Engineer: The target is an ESX-1 secretion-associated protein from Gordonia: MTAGGRRNRIAADVGTAADLSARLANAESRLGTVHSELVELLVDIDTAVGVGEGATAFRRGFGSASAESSELLRTAVSRLAEHRRALTSGVESLASADADAATAFESGEPR

The starting design is a 64-residue minibinder: NKKEKKKRLFARLKRLFAEAAMVLMEIEELEEEAGLSGPPTKKQRPGILSFLDRFEELAEELEE

Predicted structure:
Amino acid sequence: MTAGGRRNRIAADVGTAADLSARLANAESRLGTVHSELVELLVDIDTAVGVGEGATAFRRGFGSASAESSELLRTAVSRLAEHRRALTSGVESLASADADAATAFESGEPR
Amino acid sequence: NKKEKKKRLFARLKRLFAEAAMVLMEIEELEEEAGLSGPPTKKQRPGILSFLDRFEELAEELEE
Repeated sequence: MTAGGRRNRIAADVGTAADLSARLANAESRLGTVHSELVELLVDIDTAVGVGEGATAFRRGFGSASAESSELLRTAVSRLAEHRRALTSGVESLASADADAATAFESGEPR
Repeated sequence: NKKEKKKRLFARLKRLFAEAAMVLMEIEELEEEAGLSGPPTKKQRPGILSFLDRFEELAEELEE
């Protein structure tokens, strides 16, 4: 599997990056679904808590926690999308740059 | 009724956060494989677990 080393390494790097990109996209989709369900659930919980002094105290802590958790998940999905796009761009760059010679040259010679 | 509904909603919240933590763990592993591991991603899973603990404390206080 190492015959023609540079070509095999380039193909393996592209295949590995494409696999990671696809797995990140799947994780992105799963996390986005969780975020959407969380936003809905937090509203339902707020409604179910009702009114009164106990509910007021709960909302004081719950409001902060719910906003922070929703923002954390939203940010995670956004950053994951950025990483997926970076991997996709990297894969396309390697594939299109006539990468056999250029990639081996770049990895052997700093710029 | 109302009390049971609240308990059911909180149980669902726990399951959602557990799933979020699992997905974030998978993402951390994938990012390490890709050499993309930055600080923000590694901090998100502990943050989610911390929020789950906060919600549980709030729920217990509400039922008292």

Where does it sit?

Analyst: Its two helices lie along a helical, largely hydrophobic face of the target, including Leu38, Leu41, Ile45, Phe58 and Leu72, with charged residues around the edges. All structures and binding changes here are computed predictions, not laboratory measurements.

Engineer: Binder Gln44, in the second helix, packs on target Leu72 and Ala76. What does Q44Y do?

Analyst: It is predicted to strengthen binding and becomes the working design. Tyrosine keeps both contacts and adds target Thr75. This mostly nonpolar patch may favor something less polar than glutamine.

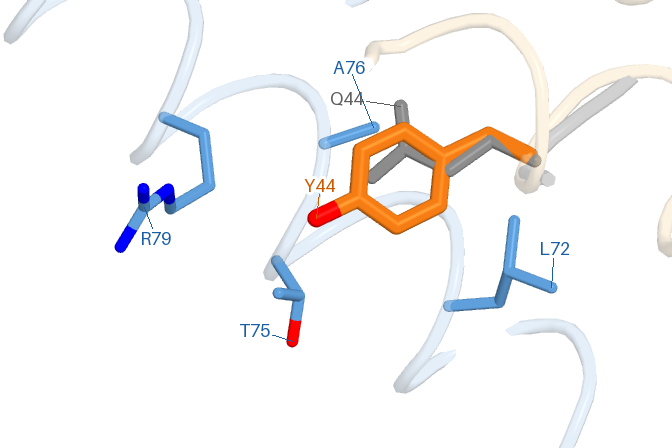
Q44Y beside target Leu72, Thr75, Ala76 and Arg79, with the old side chain gray, the new one orange and target residues blue. In every panel, a dashed line is a polar contact in that particular model; some don't hold up in repeat predictions, and the text doesn't count them.

Engineer: Next is E33D+L58E. Binder Glu33 touches target Leu20 and forms a salt bridge with Arg23; binder Leu58 packs on target Phe58, Gly61 and Phe62.

Analyst: The predicted effect is negative, so both are dropped. The shorter Asp33 has no steady contact, and Glu58 loses target Phe62. The lost bridge or a charge against an aromatic patch could be responsible.

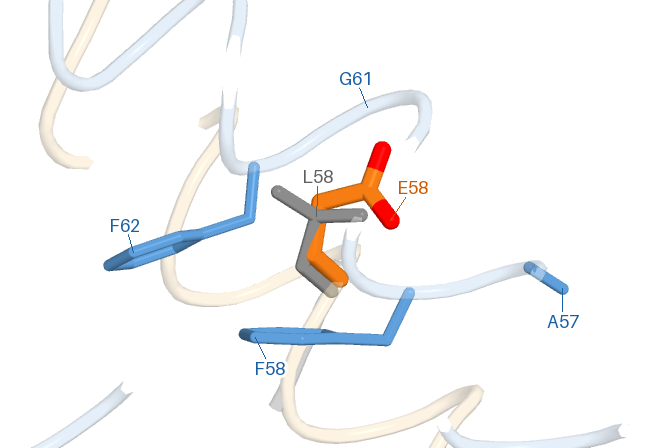
L58E near target Phe58, Gly61 and Phe62.

Engineer: What about E31D+E33K? Binder Glu31 hydrogen-bonds to target His83, and Glu33 again starts against Leu20 and Arg23.

Analyst: Predicted binding is about the same, and the working design stands. Asp31 keeps the hydrogen bond while Lys33 loses both partners, suggesting the Arg23 bridge is dispensable.

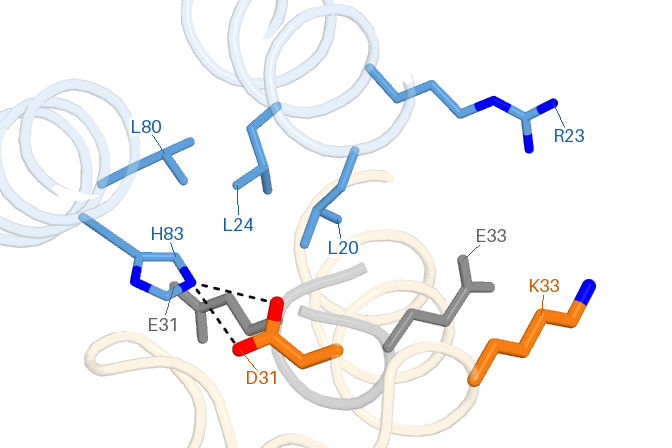
E31D+E33K near target Leu20, Arg23 and His83.

Engineer: In K6M+F55K, binder Lys6 starts on target Ala48, and Phe55 on target Leu42, Phe62 and Ala65.

Analyst: This is predicted to weaken binding greatly and is discarded. Met6 adds target Val49, but Lys55 has no steady contact, and binder Ile48 and Phe51 lose target Leu72. Removing an aromatic anchor probably loosens the second helix, though neither mutation is isolated.

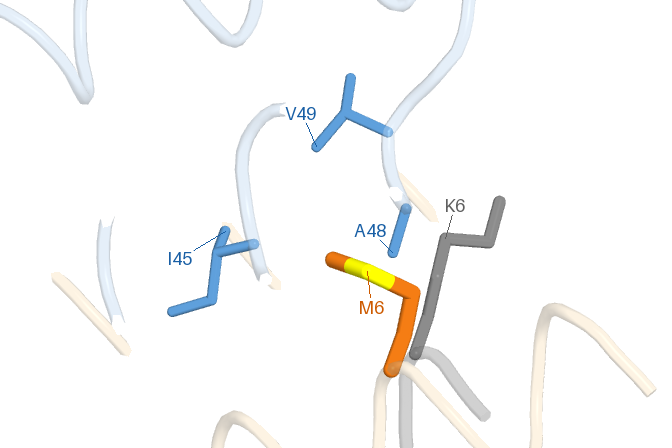
K6M beside target Ile45, Ala48 and Val49.

Engineer: Binder Leu9, in the first helix, packs on target Leu41, Asp44 and Ile45. How does L9K fare?

Analyst: The predicted effect is neutral, so leucine stays. Lysine bridges to target Asp44 and reaches Ala48 but loses Leu41, perhaps trading packing for charge pairing.

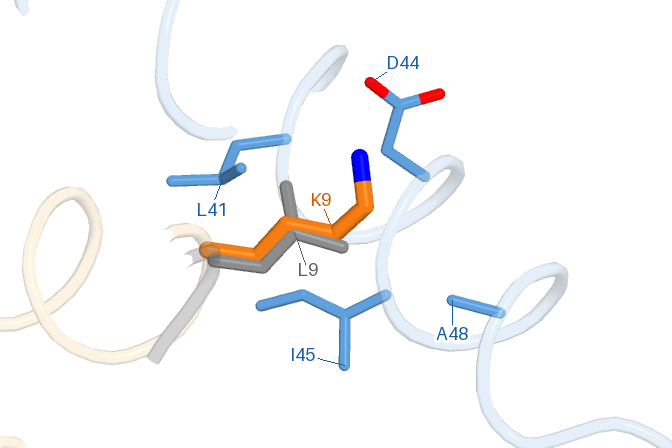
L9K among target Leu41, Asp44, Ile45 and Ala48.

Engineer: And E19L+Y44F? Binder Glu19 touches target Val34 and bridges to Arg30; Tyr44 lies on target Leu72, Thr75 and Ala76.

Analyst: Little change is predicted, and neither is kept. Leu19 retains only Val34, while Phe44 holds tyrosine's contacts and adds target Arg79. Neither the bridge nor the hydroxyl appears essential.

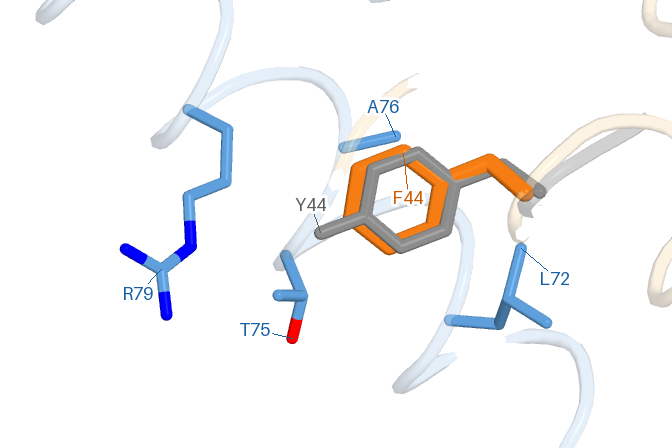
Y44F near target Leu72, Thr75, Ala76 and Arg79.

Engineer: Now S37P+F51L. Ser37, in the binder's loop, grazes target His83; Phe51 packs on target Glu68, Ser69 and Leu72.

Analyst: The predicted effect is positive, and both join the working design. Pro37 still only brushes His83, while Leu51 exchanges target Leu72 for Ala65. Proline may stiffen the loop, or leucine may fit more easily; the contacts don't settle it.

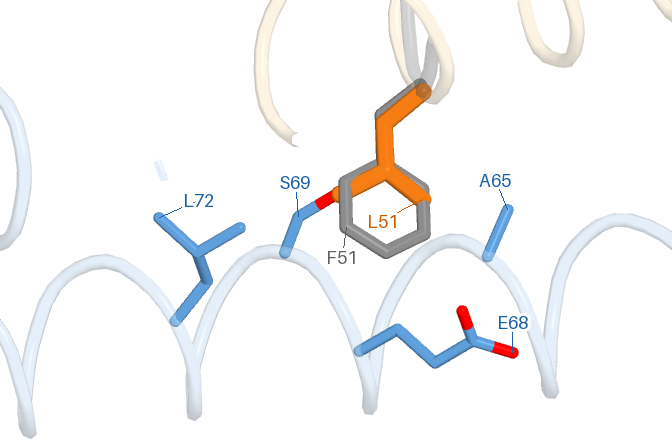
F51L beside target Ala65, Glu68, Ser69 and Leu72.

Engineer: What of L58I+L62F? Binder Leu58 meets target Phe58, Gly61 and Phe62, and binder Leu62 meets target Val49 and Phe58.

Analyst: Together they are predicted to weaken binding, so both leucines remain. Ile58 loses target Phe62, while the binder's new Phe62 adds target Gly54. Reshaping two neighbors a helical turn apart may disturb their fit in this design.

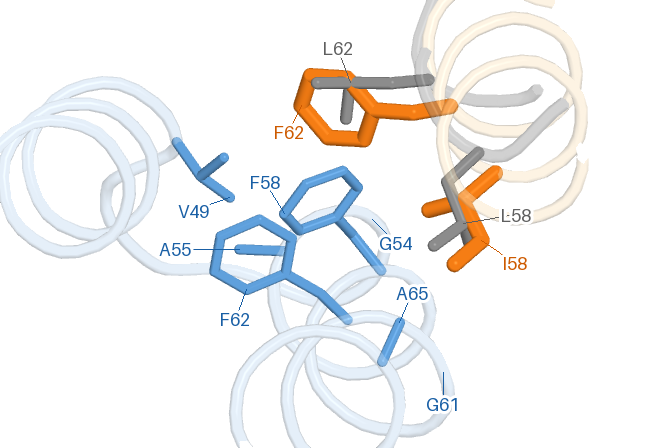
L58I+L62F near target Val49, Gly54, Phe58, Gly61 and Phe62.

Engineer: Consider L9K+P40E. Binder Leu9 sits on target Leu41, Asp44 and Ile45; Pro40, starting the second helix, has no steady contact.

Analyst: Predicted binding holds level, and the pair is left out. Glu40 bridges to target Arg79, while Lys9 swaps Leu41 for Ala48 without bridging to Asp44. A gain and a loss may cancel, or both may be negligible.

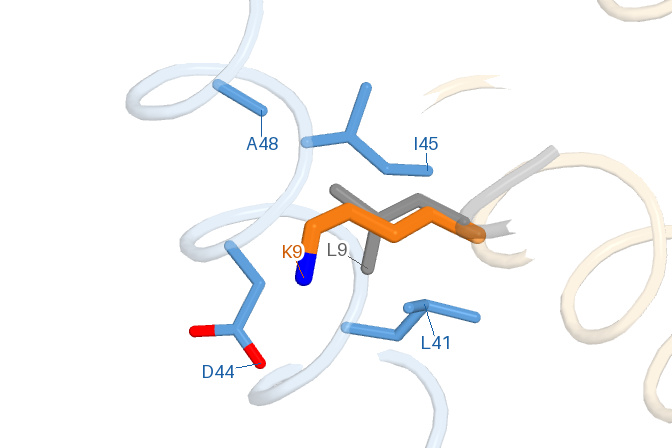
L9K near target Leu41, Asp44, Ile45 and Ala48.

Engineer: K6I+L9K changes that same leucine along with binder Lys6, which touches target Ala48.

Analyst: The predicted effect is neutral, leaving the working design unchanged. Ile6 adds target Val49; Lys9 keeps leucine's partners, adds Ala48 and bridges to Asp44. Extra contacts here evidently need not mean stronger predicted binding.

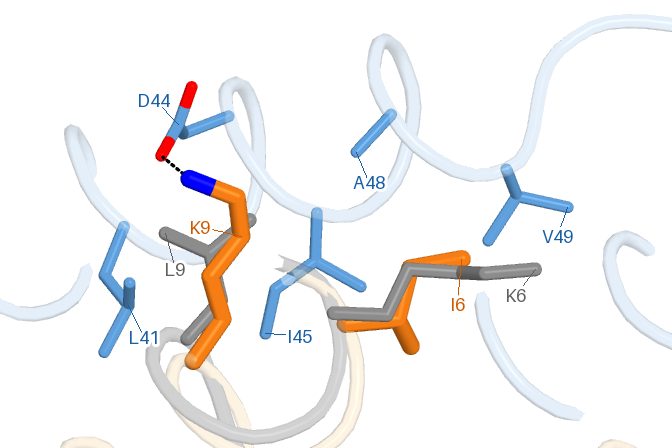
K6I+L9K beside target Leu41, Asp44, Ala48 and Val49.

Engineer: How about L16K+L58E? Binder Leu16 packs on target Val34, Glu37, Leu38 and Leu41, and Leu58 on target Phe58, Gly61 and Phe62.

Analyst: This design is predicted to weaken binding and is set aside. Lys16 bridges to Glu37 but abandons all three hydrophobic partners, and Glu58 again loses target Phe62. One salt bridge probably cannot repay that much lost packing.

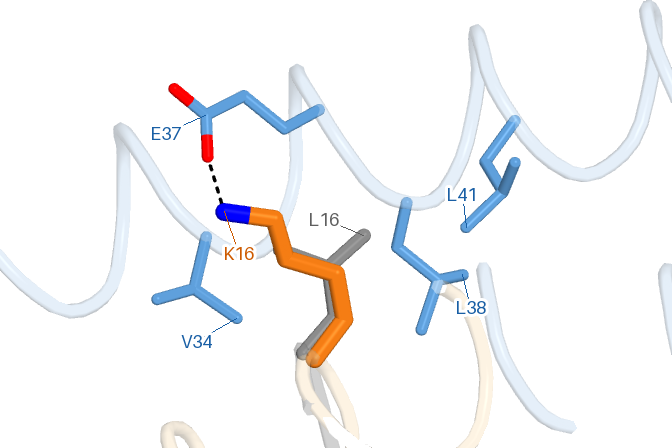
L16K near target Val34, Glu37, Leu38 and Leu41.

Engineer: In L24M+L36F, binder Leu24 only skims target Leu31 and Ala76, and the loop's Leu36 skims target His83.

Analyst: No real change is predicted, so neither carries forward. Met24 packs on target Leu31, and Phe36 on target Leu24, His83 and Leu87. There seems to be room for bulk, but little reward.

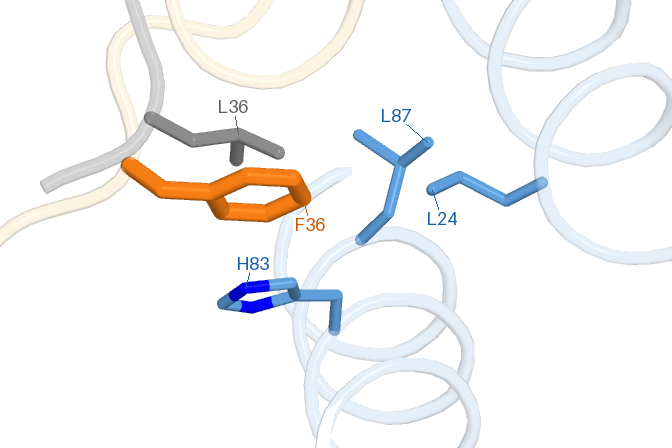
L36F beside target Leu24, His83 and Leu87.

Engineer: Y44A removes the binder's ring from target Leu72, Thr75 and Ala76. What follows?

Analyst: Predicted binding stays about the same, and tyrosine is retained. Alanine touches only Leu72. The earlier gain may therefore owe more to replacing glutamine than to adding a ring.

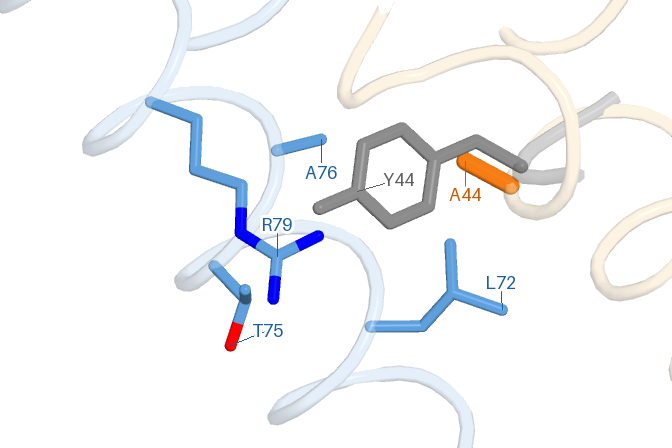
Y44A near target Leu72, Thr75, Ala76 and Arg79.

Engineer: Next comes P40E+L62F. Binder Pro40 lacks a steady partner, and Leu62 rests on target Val49 and Phe58.

Analyst: The pair is predicted to strengthen binding and enters the working design. Glu40 bridges to target Arg79 and hydrogen-bonds to His83; binder Phe62 adds target Gly54. Charge pairing and fuller packing may both help, but neither mutation brought a gain with its earlier partner, so the credit can't be divided.

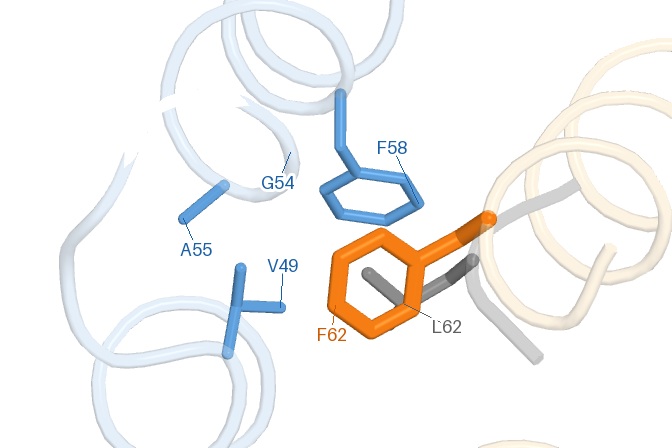
L62F beside target Val49, Gly54, Ala55 and Phe58.

Engineer: Binder Leu58 now touches only target Phe58 and Gly61. What does L58I do alone?

Analyst: Its predicted effect is neutral, and leucine stays. Isoleucine keeps both contacts, so either hydrophobic shape seems acceptable in this setting.

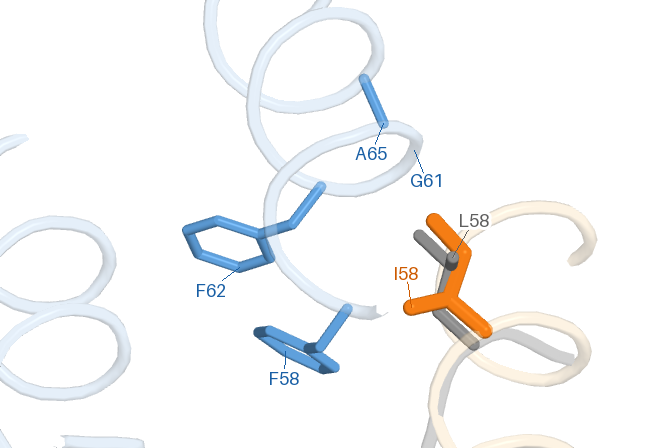
L58I near target Phe58, Gly61, Phe62 and Ala65.

Engineer: And L9K+E60K? Binder Leu9 still packs on target Leu41, Asp44 and Ile45, while Glu60 has no steady contact.

Analyst: The predicted effect is negative, and both are rejected. Lys60 finds no partner either. Lys9 bridges to Asp44 but loses Leu41, and binder Lys6 loses target Ala48, hinting at a shifted first helix.

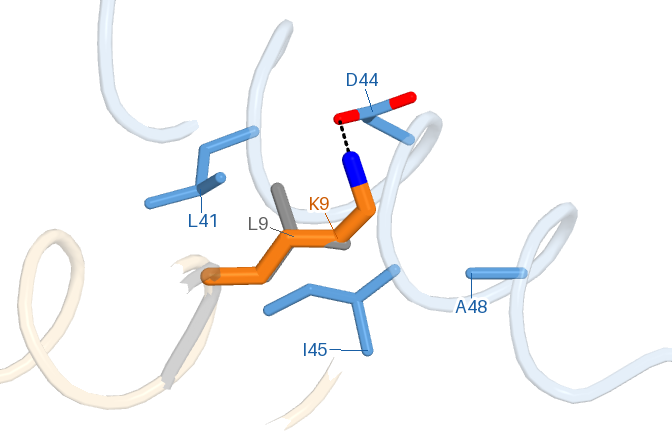
L9K against target Leu41, Asp44, Ile45 and Ala48.

Engineer: What if L9K is the only mutation, starting from those same leucine contacts?

Analyst: It is predicted to weaken binding here too, so E60K isn't needed to explain the decline, and Leu9 remains. Lysine again trades Leu41 for the bridge, while binder Ile27 loses target Glu28 and Glu31 loses target Leu24. Those contacts arrived with P40E+L62F, which may be why a once neutral mutation now carries a cost.

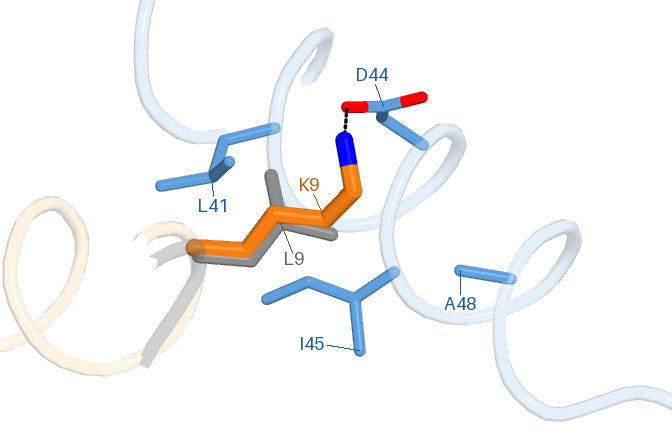
L9K alongside target Leu41, Asp44, Ile45 and Ala48.

Engineer: In K43R+I48V, binder Lys43 has no steady contact and Ile48 packs on target Leu72 and Leu73.

Analyst: Predicted binding hardly moves, and neither is adopted. Arg43 stays unpaired, and the shorter Val48 only grazes both leucines. New hydrogen bonds from the loop's backbone to target His83 may offset that and the lost Glu31 hydrogen bond.

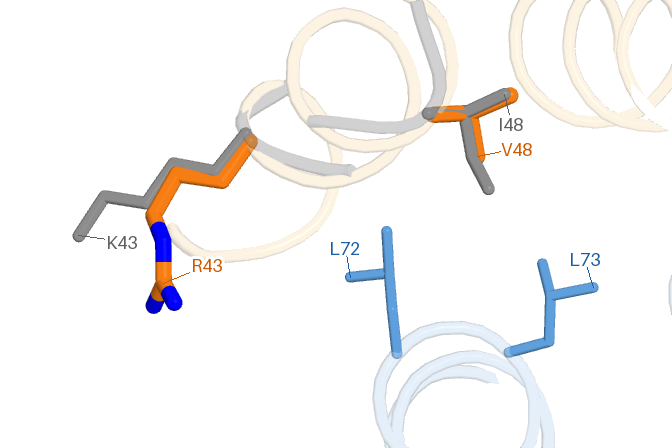
K43R+I48V with target Leu72 and Leu73.

Engineer: Which design is best overall?

Analyst: The one carrying S37P+P40E+Q44Y+F51L+L62F, with a confidently modelled interface and far stronger predicted binding than the start: NKKEKKKRLFARLKRLFAEAAMVLMEIEELEEEAGLPGPETKKYRPGILSLLDRFEELAEEFEE

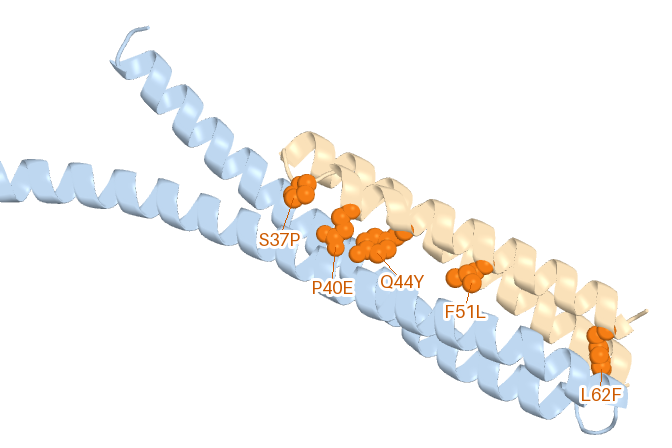
The final complex, with the target pale blue, the binder pale orange and side chains that differ from the start as orange spheres.

Engineer: So what does this target want from a binder?

Analyst: The predictions favor hydrophobic side chains along both helices. Binder Leu9, Leu13 and Leu16 cover the stretch of target from Leu38 to Ile45, while Phe55 and a leucine or isoleucine at 58 meet the target's Phe58 and Phe62 patch. Binder position 44 accepts tyrosine, phenylalanine or alanine. Pro37 with Leu51 is favored as a pair, as is an acidic Glu40 facing target Arg79 and His83 with an aromatic Phe62 over target Val49 and Gly54.

The predictions argue against charges at binder positions 16, 55 and 58, although those appeared only in paired mutations, and against lysine at 9 in the best design. Edge salt bridges from binder positions 19 and 33 look dispensable, and giving up hydrophobic packing to make a new one brings no predicted gain.